The target is coenzyme PQQ synthesis protein D (PqqD) from Cecembia lonarensis.

Target sequence: MHKSIQKETMKVKAESVYRVQEERILFTELGDEGVIYDMGKNDYFSLNETYCSIFLKIRKGLGMAGIVQELVEEYAVDQATCEKEVRDVIQELMKRGFIHEVVA

Starting minibinder: QEREFDLVQEVYSEYDGVDAESLLEYLEEFVKENGISLEAFEEIKKGFDRLEDEENRKRLVLTFLALLQRRVKKKQ

A model of the two together, with the target as the first chain:
Amino acid sequence: MHKSIQKETMKVKAESVYRVQEERILFTELGDEGVIYDMGKNDYFSLNETYCSIFLKIRKGLGMAGIVQELVEEYAVDQATCEKEVRDVIQELMKRGFIHEVVA
Amino acid sequence: QEREFDLVQEVYSEYDGVDAESLLEYLEEFVKENGISLEAFEEIKKGFDRLEDEENRKRLVLTFLALLQRRVKKKQ
Repeated sequence: MHKSIQKETMKVKAESVYRVQEERILFTELGDEGVIYDMGKNDYFSLNETYCSIFLKIRKGLGMAGIVQELVEEYAVDQATCEKEVRDVIQELMKRGFIHEVVA
Repeated sequence: QEREFDLVQEVYSEYDGVDAESLLEYLEEFVKENGISLEAFEEIKKGFDRLEDEENRKRLVLTFLALLQRRVKKKQ
């Protein structure tokens, strides 16, 4: 281990863009909620309305800034609170391997 | 975050001996009969078609059958 791997930073930048791991997971909308099925683990993850809204915006290609902008417009919520929640959701989805950052 | 293993195991026992294609047909009829989005079924079928292992296919379908059964029961 002469080459230390840096602790992976789960930073979510305003300009970052993400891609769904389409070859590993299946996403199914159930009303305003949803389910991700992890075909590699044969396991599922339930998405409440907030998770589902954010996931759908990621899938259509929006980055953090775009996701926050749309959610603030749609729900008339505080921007700082929305940014924190979007960041938390993106970090969790990345941690679980359902999405990944697109490196420019 | 759900504990998914117990959910699937219960439903898997109920459908022991039923092949994956038959389970998918049951899921489709369940979706139609209960007013669940047909787009949801088609997304599940995409996953089913991509899996080649019979047991993985069964687990996919049984997971969604269990989830949808609970969703329908909750609405009642």

Every structure here, and every verdict on whether binding rises, falls or holds, is computed rather than measured.

## Mutant 1: Glu4

The binder's Glu4, in a loop, rests against the target's Tyr44. Is swapping glutamate 4 to leucine likely to strengthen binding?

Result: No, it probably weakens it greatly. No reliable bound arrangement emerges, so contacts cannot explain the loss. The starting design remains the template.

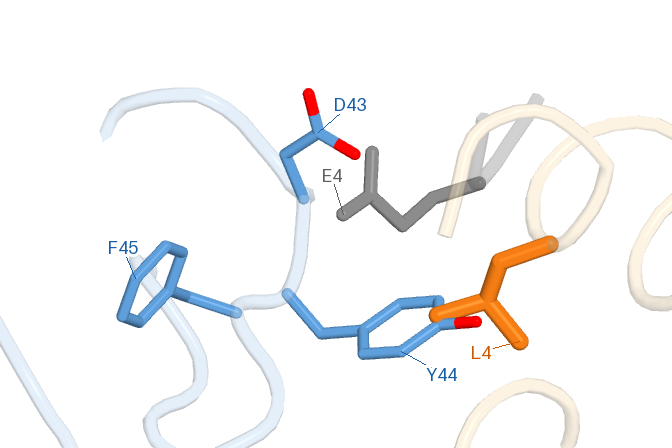
Glutamate 4 to leucine near the target's Asp43, Tyr44 and Phe45, with the old side chain gray, the new one orange and the target's residues blue. Dashes in these pictures mark polar contacts in a single prediction; the description keeps to bonds found in a majority of the models.

## Mutant 2: Glu4

Does shortening that same Tyr44 neighbour, glutamate 4 to aspartate, favour binding or disfavour it?

Result: Neither, the prediction suggests, and the template stays. Asp4 makes no lasting contact with the target. Since it is tolerated where leucine is not, charge or polarity may matter more here than touching Tyr44.

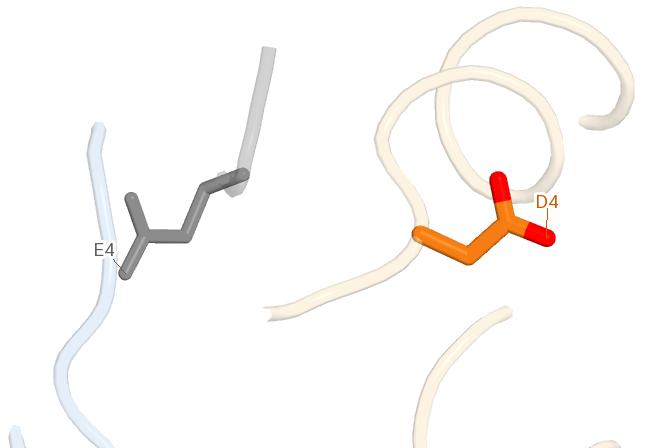
Glutamate 4 to aspartate, with no target residue close enough to draw.

## Mutant 3: Leu67

Leu67, in the binder's fourth helix, lies on the target's Val35 and Tyr44. How does leucine 67 to tryptophan compare with the template?

Result: It probably outperforms it, and becomes the new template. Trp67 spreads across the target's Leu30, Glu33, Gly34 and Val35 and hydrogen-bonds to Ser46. The broad indole ring likely suits this patch by offering both nonpolar surface and an NH donor. Nearby, the binder's Lys74 gains a salt bridge to Glu33, while its Arg71 loses a hydrogen bond to Leu30's backbone.

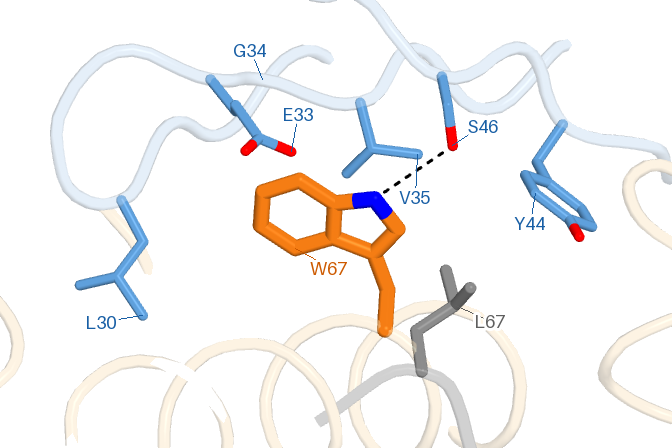
Leucine 67 to tryptophan among the target's Leu30, Glu33, Gly34, Val35, Tyr44 and Ser46.

## Mutant 4: Leu60

Earlier in that helix, Leu60 nestles against the target's Leu26, Tyr37 and Met39. Is leucine 60 to tyrosine likely to strengthen binding?

Result: No, it probably weakens it, so leucine stays. Tyr60 keeps Leu26 and Tyr37 but leaves Met39, and the binder's Phe64 loses touch with Leu26 and Tyr37. The larger ring may disturb its neighbour's fit.

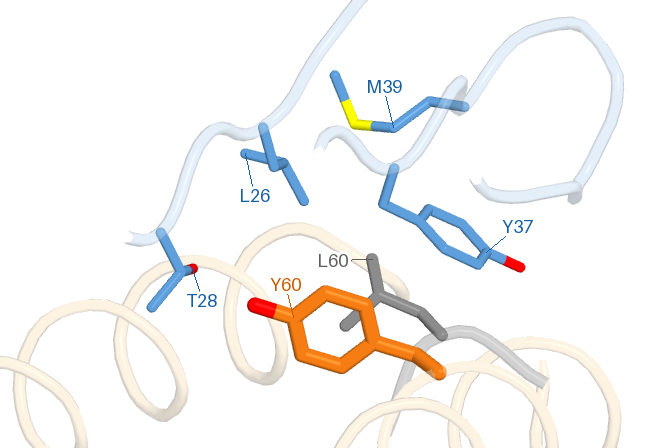
Leucine 60 to tyrosine beside the target's Leu26, Thr28, Tyr37 and Met39.

## Mutant 5: Arg59

Arg59, also in the fourth helix, leans on the target's Asn42 and hydrogen-bonds to its backbone. Does arginine 59 to asparagine favour binding or disfavour it?

Result: It is predicted to favour it, and Asn59 joins the template. The new residue keeps the backbone bond and adds a hydrogen bond to the target's Tyr37. A short amide plausibly bridges these partners with less flexibility to give up than arginine.

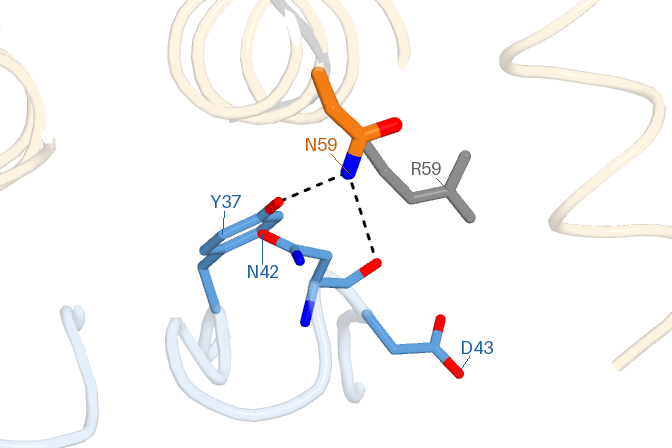
Arginine 59 to asparagine near the target's Tyr37, Asn42 and Asp43.

## Mutant 6: Glu43

Glu43, in the binder's third helix, touches the target's Leu26 and hydrogen-bonds to the backbone of Phe27. How does glutamate 43 to lysine fare against the template?

Result: It probably underperforms by a wide margin and is dropped. The model finds no convincing placement. Lysine cannot accept a hydrogen bond from a backbone NH as glutamate can, which may contribute.

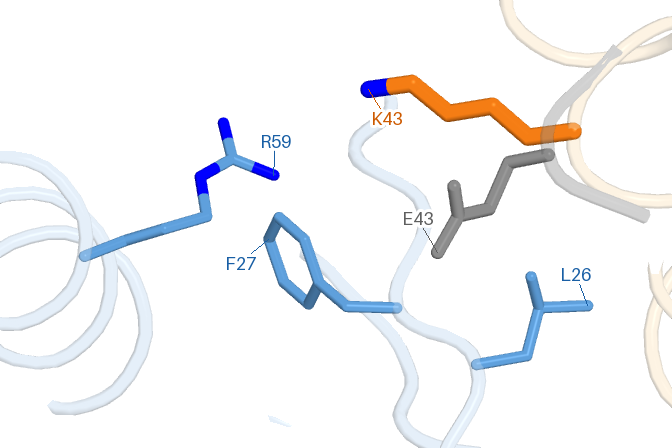
Glutamate 43 to lysine near the target's Leu26, Phe27 and Arg59.

## Mutant 7: Glu4

In the current template, Glu4 still sits against the target's Tyr44. Is glutamate 4 to leucine likely to strengthen binding in this setting?

Result: No, it probably weakens it sharply, and Glu4 stays. Leu4 does touch Tyr44, and the binder's Asn56 gains contact with the target's Asn42. These contacts leave the loss unexplained, though it fits a preference for an acidic residue.

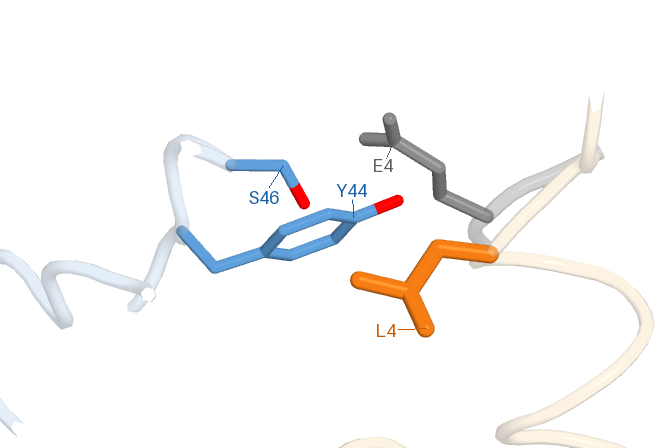
Glutamate 4 to leucine beside the target's Tyr44 and Ser46.

## Mutant 8: Thr63

Thr63, in the binder's fourth helix, meets the target's Tyr37 and Tyr44. Does threonine 63 to serine favour binding or disfavour it?

Result: It is predicted to disfavour it strongly, and the template stands. No dependable complex is modelled. Serine keeps the hydroxyl but lacks the methyl group, so threonine's precise shape may be what suits the tyrosines.

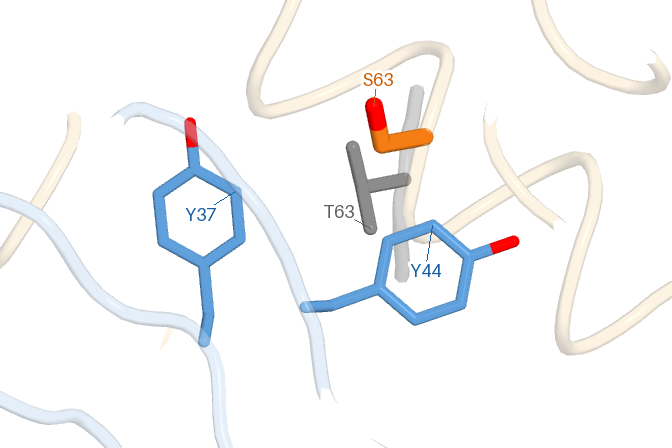
Threonine 63 to serine beside the target's Tyr37 and Tyr44.

## Mutant 9: Leu60

The template's Leu60 now contacts the target's Leu26 and Tyr37. How does leucine 60 to aspartate measure up?

Result: It probably falls far short of the template and is set aside. The mutant has no trustworthy docked position. Burying a charge against these largely nonpolar side chains would likely be costly.

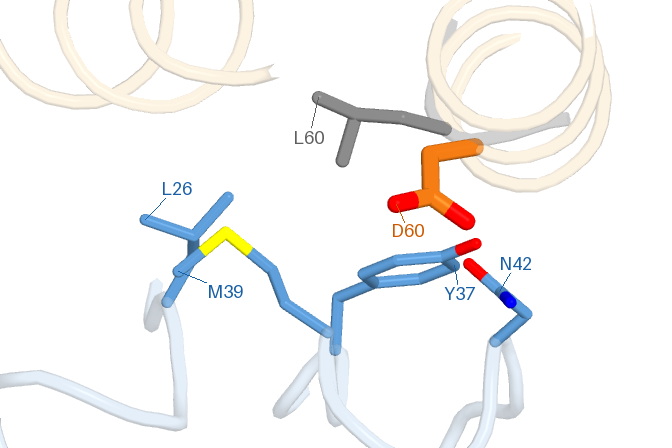
Leucine 60 to aspartate near the target's Leu26, Tyr37, Met39 and Asn42.

## Mutant 10: Phe5

Phe5, in the binder's opening loop, has no stable contact with the target. Is phenylalanine 5 to glutamate likely to strengthen binding?

Result: Yes, likely, and this mutant becomes the template. Glu5 only grazes the target's Tyr44, too little to explain the gain. Perhaps the loop is better off with a water-friendly side chain than an oily ring.

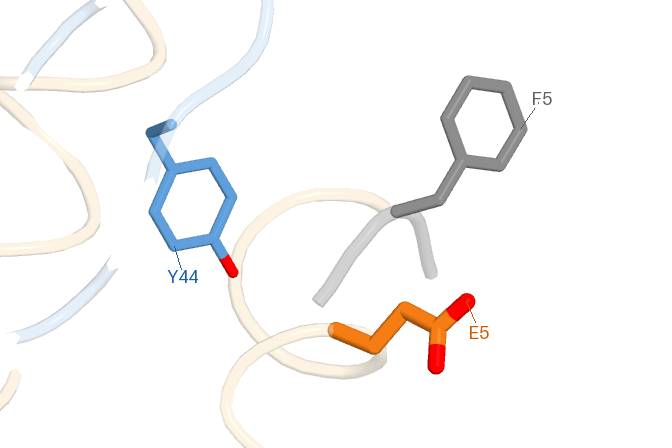
Phenylalanine 5 to glutamate near the target's Tyr44.

## Mutant 11: Glu4

With Glu5 beside it, the binder's Glu4 hydrogen-bonds to the target's Ser46. Does glutamate 4 to leucine now favour binding or disfavour it?

Result: It is expected to disfavour it heavily, so the template is unchanged. Leu4 has no steady partner, and the binder's Glu43 and Arg50 lose backbone hydrogen bonds to the target's Phe27 and Glu23. The Ser46 bond cannot be the whole reason, since leucine also fares badly in templates without it.

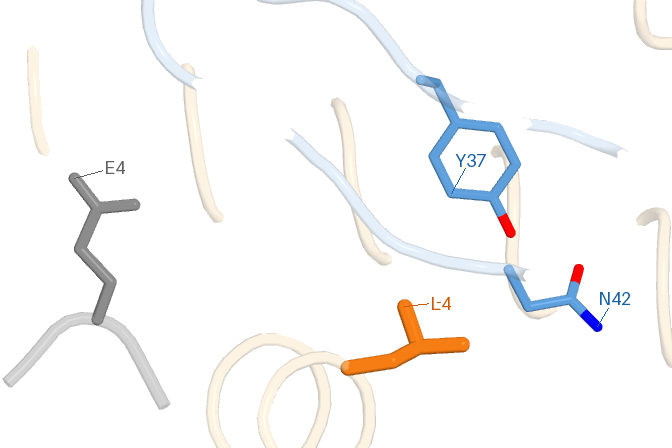
Glutamate 4 to leucine, shown with the target's Tyr37 and Asn42.

## Mutant 12: Leu68

Leu68, in the binder's fourth helix, presses on the target's Leu30. How does leucine 68 to isoleucine compare with the template?

Result: It probably underperforms and is not kept. Ile68 only brushes Leu30, and the binder's Glu4 and Glu43 lose their hydrogen bonds to the target. Isoleucine branches closer to the backbone, which may leave it less able to reach Leu30.

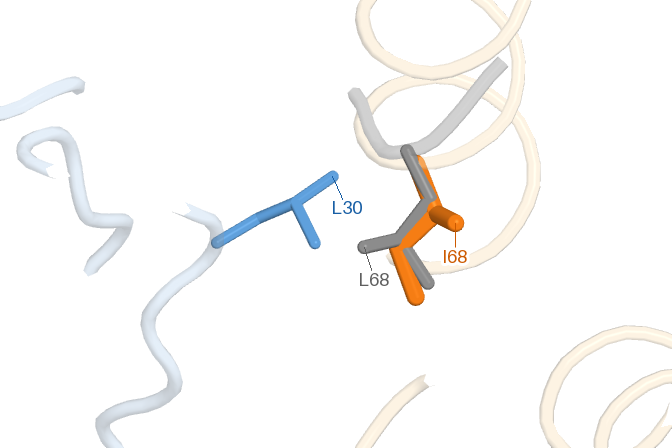
Leucine 68 to isoleucine beside the target's Leu30.

## Mutant 13: Leu60

Back at Leu60, which lies on the target's Leu26 and Tyr37, is leucine 60 to isoleucine likely to strengthen binding?

Result: No, it probably weakens it, and leucine remains. Ile60 touches the same residues, but the binder's Asn59 loses its hydrogen bond to Tyr37, and its Arg50 loses a salt bridge to Glu23. Even at equal size, different branching seems to shift the surrounding fit.

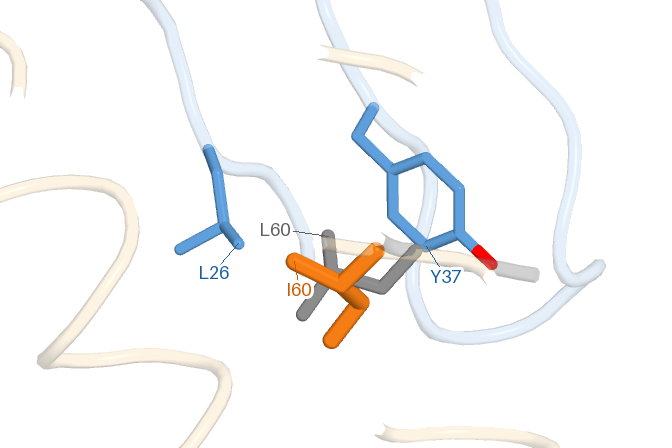
Leucine 60 to isoleucine beside the target's Leu26 and Tyr37.

## Mutant 14: Trp67

The binder's Trp67 covers the target's Leu30, Glu33, Gly34 and Val35 and hydrogen-bonds to Ser46. Does tryptophan 67 to tyrosine favour binding or disfavour it?

Result: The prediction strongly disfavours it, so tryptophan stays. Tyr67 retains Leu30 and Val35 but gives up Glu33, Gly34 and the Ser46 bond. Like leucine, it apparently cannot match the indole's breadth and well-placed donor.

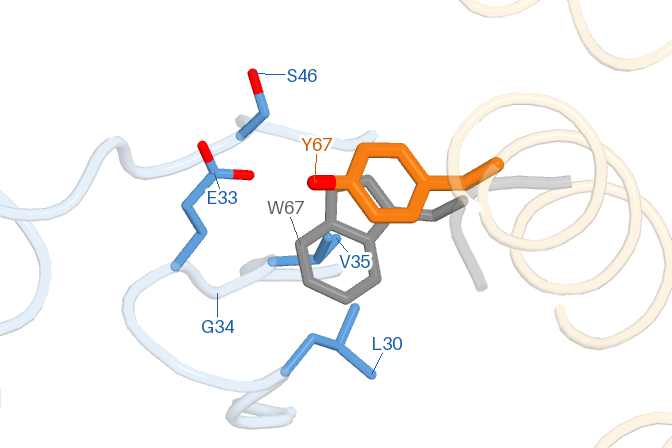
Tryptophan 67 to tyrosine among the target's Leu30, Glu33, Gly34, Val35 and Ser46.

## Mutant 15: Ile44

Ile44, in the binder's third helix, just skims the target's Leu26. How does isoleucine 44 to tryptophan fare against the template?

Result: It probably does far worse and is discarded. With no credible complex to inspect, the cause is uncertain, but the bulky ring may crowd the interface or the binder's own helices.

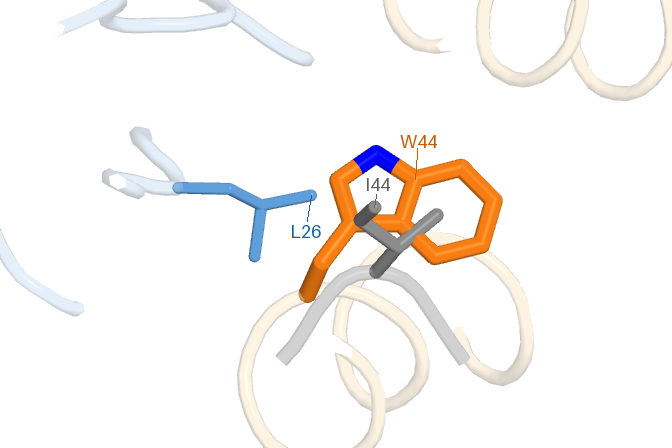
Isoleucine 44 to tryptophan near the target's Leu26.

## Mutant 16: Leu60

The binder's Leu60 still rests on the target's Leu26 and Tyr37. Is leucine 60 to phenylalanine likely to strengthen binding?

Result: No, it probably weakens it greatly, and the template holds. Phe60 keeps both partners, but the binder's Glu43 lets go of Leu26 and Phe27, and its Arg50 loses the Glu23 salt bridge. Taken with the other swaps here, this suggests a site that needs leucine's shape as well as its hydrophobicity.

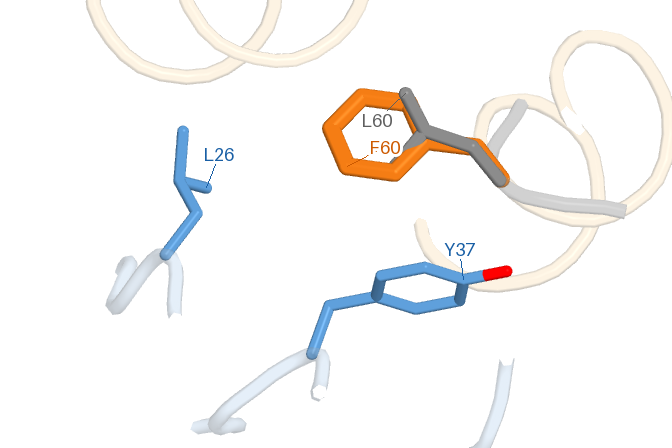
Leucine 60 to phenylalanine beside the target's Leu26 and Tyr37.

## Mutant 17: Thr63

The binder's Thr63 sits against the target's Tyr37 and Tyr44. Does threonine 63 to phenylalanine favour binding or disfavour it?

Result: It is predicted to disfavour it severely, so threonine stays. Phe63 keeps both tyrosines and reaches Val35 too, yet the binder's Glu4 and Glu43 lose their hydrogen bonds to the target. The ring may be too large for a space that serine underfills.

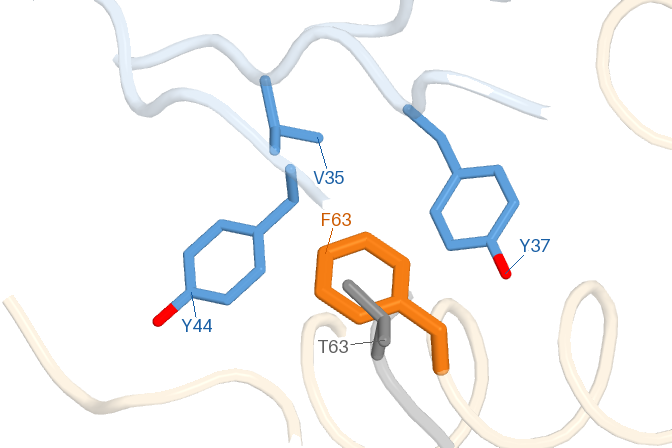
Threonine 63 to phenylalanine among the target's Val35, Tyr37 and Tyr44.

## Mutant 18: Val11

Val11, in the binder's first helix, makes no persistent contact with the target. How does valine 11 to alanine compare with the template?

Result: It probably outperforms it, and the swap is kept. Ala11 has no steady target contact either. The binder's Leu7 now meets Tyr44 and its Leu60 meets Met39, although Glu43 leaves Leu26 and Arg50 loses its salt bridge. The benefit is presumably indirect, perhaps because alanine suits a helix better.

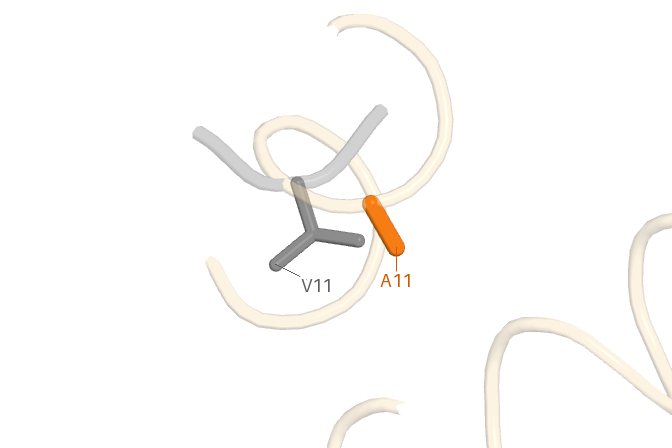
Valine 11 to alanine, with no target residue close enough to draw.

## What the target wants

The best design carries Glu5, Ala11, Asn59 and Trp67, and is predicted to bind far better than the starting design, with a confidently modelled interface.

Final minibinder: QEREEDLVQEAYSEYDGVDAESLLEYLEEFVKENGISLEAFEEIKKGFDRLEDEENRKNLVLTFLAWLQRRVKKKQ

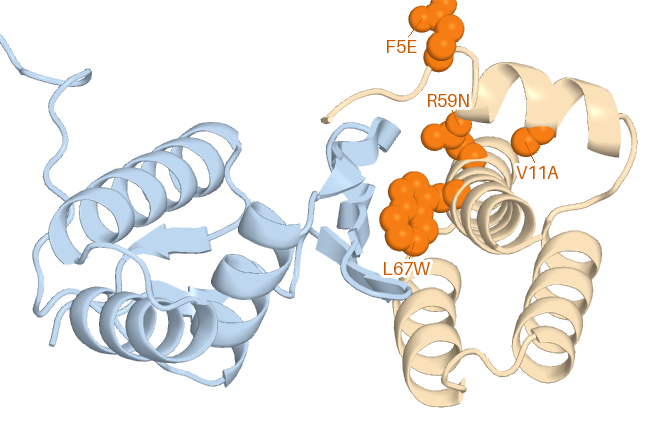
The whole final complex, with the target pale blue, the binder pale orange and the side chains that differ from the start as orange spheres.

The predictions favour a binder whose fourth helix fits closely over the target's strands. They prefer leucine at 60 against Leu26, Tyr37 and Met39, threonine at 63 against Tyr37 and Tyr44, and leucine at 68 against Leu30. Phe64, never swapped, covers Leu26, Thr28, Val35 and Tyr37. Position 67 does best with tryptophan, which spans the patch around Leu30 and Val35 and bonds to Ser46.

Around this core, the predictions favour polar side chains: asparagine at binder position 59 for the target's Tyr37 and Asn42, an acidic residue at 4, and glutamate at 5. The binder's Arg71 and Lys74 pair with the target's Glu33, though neither is tested. Away from direct contact, alanine is preferred to valine at 11.

The swaps to avoid, by these predictions, are leucine at binder position 4, lysine at 43, tryptophan at 44, aspartate or aromatic rings at 60, serine or phenylalanine at 63, and tyrosine at 67. Even isoleucine for leucine is disfavoured at 60 and 68, which suggests that this target rewards exact shape more than added bulk.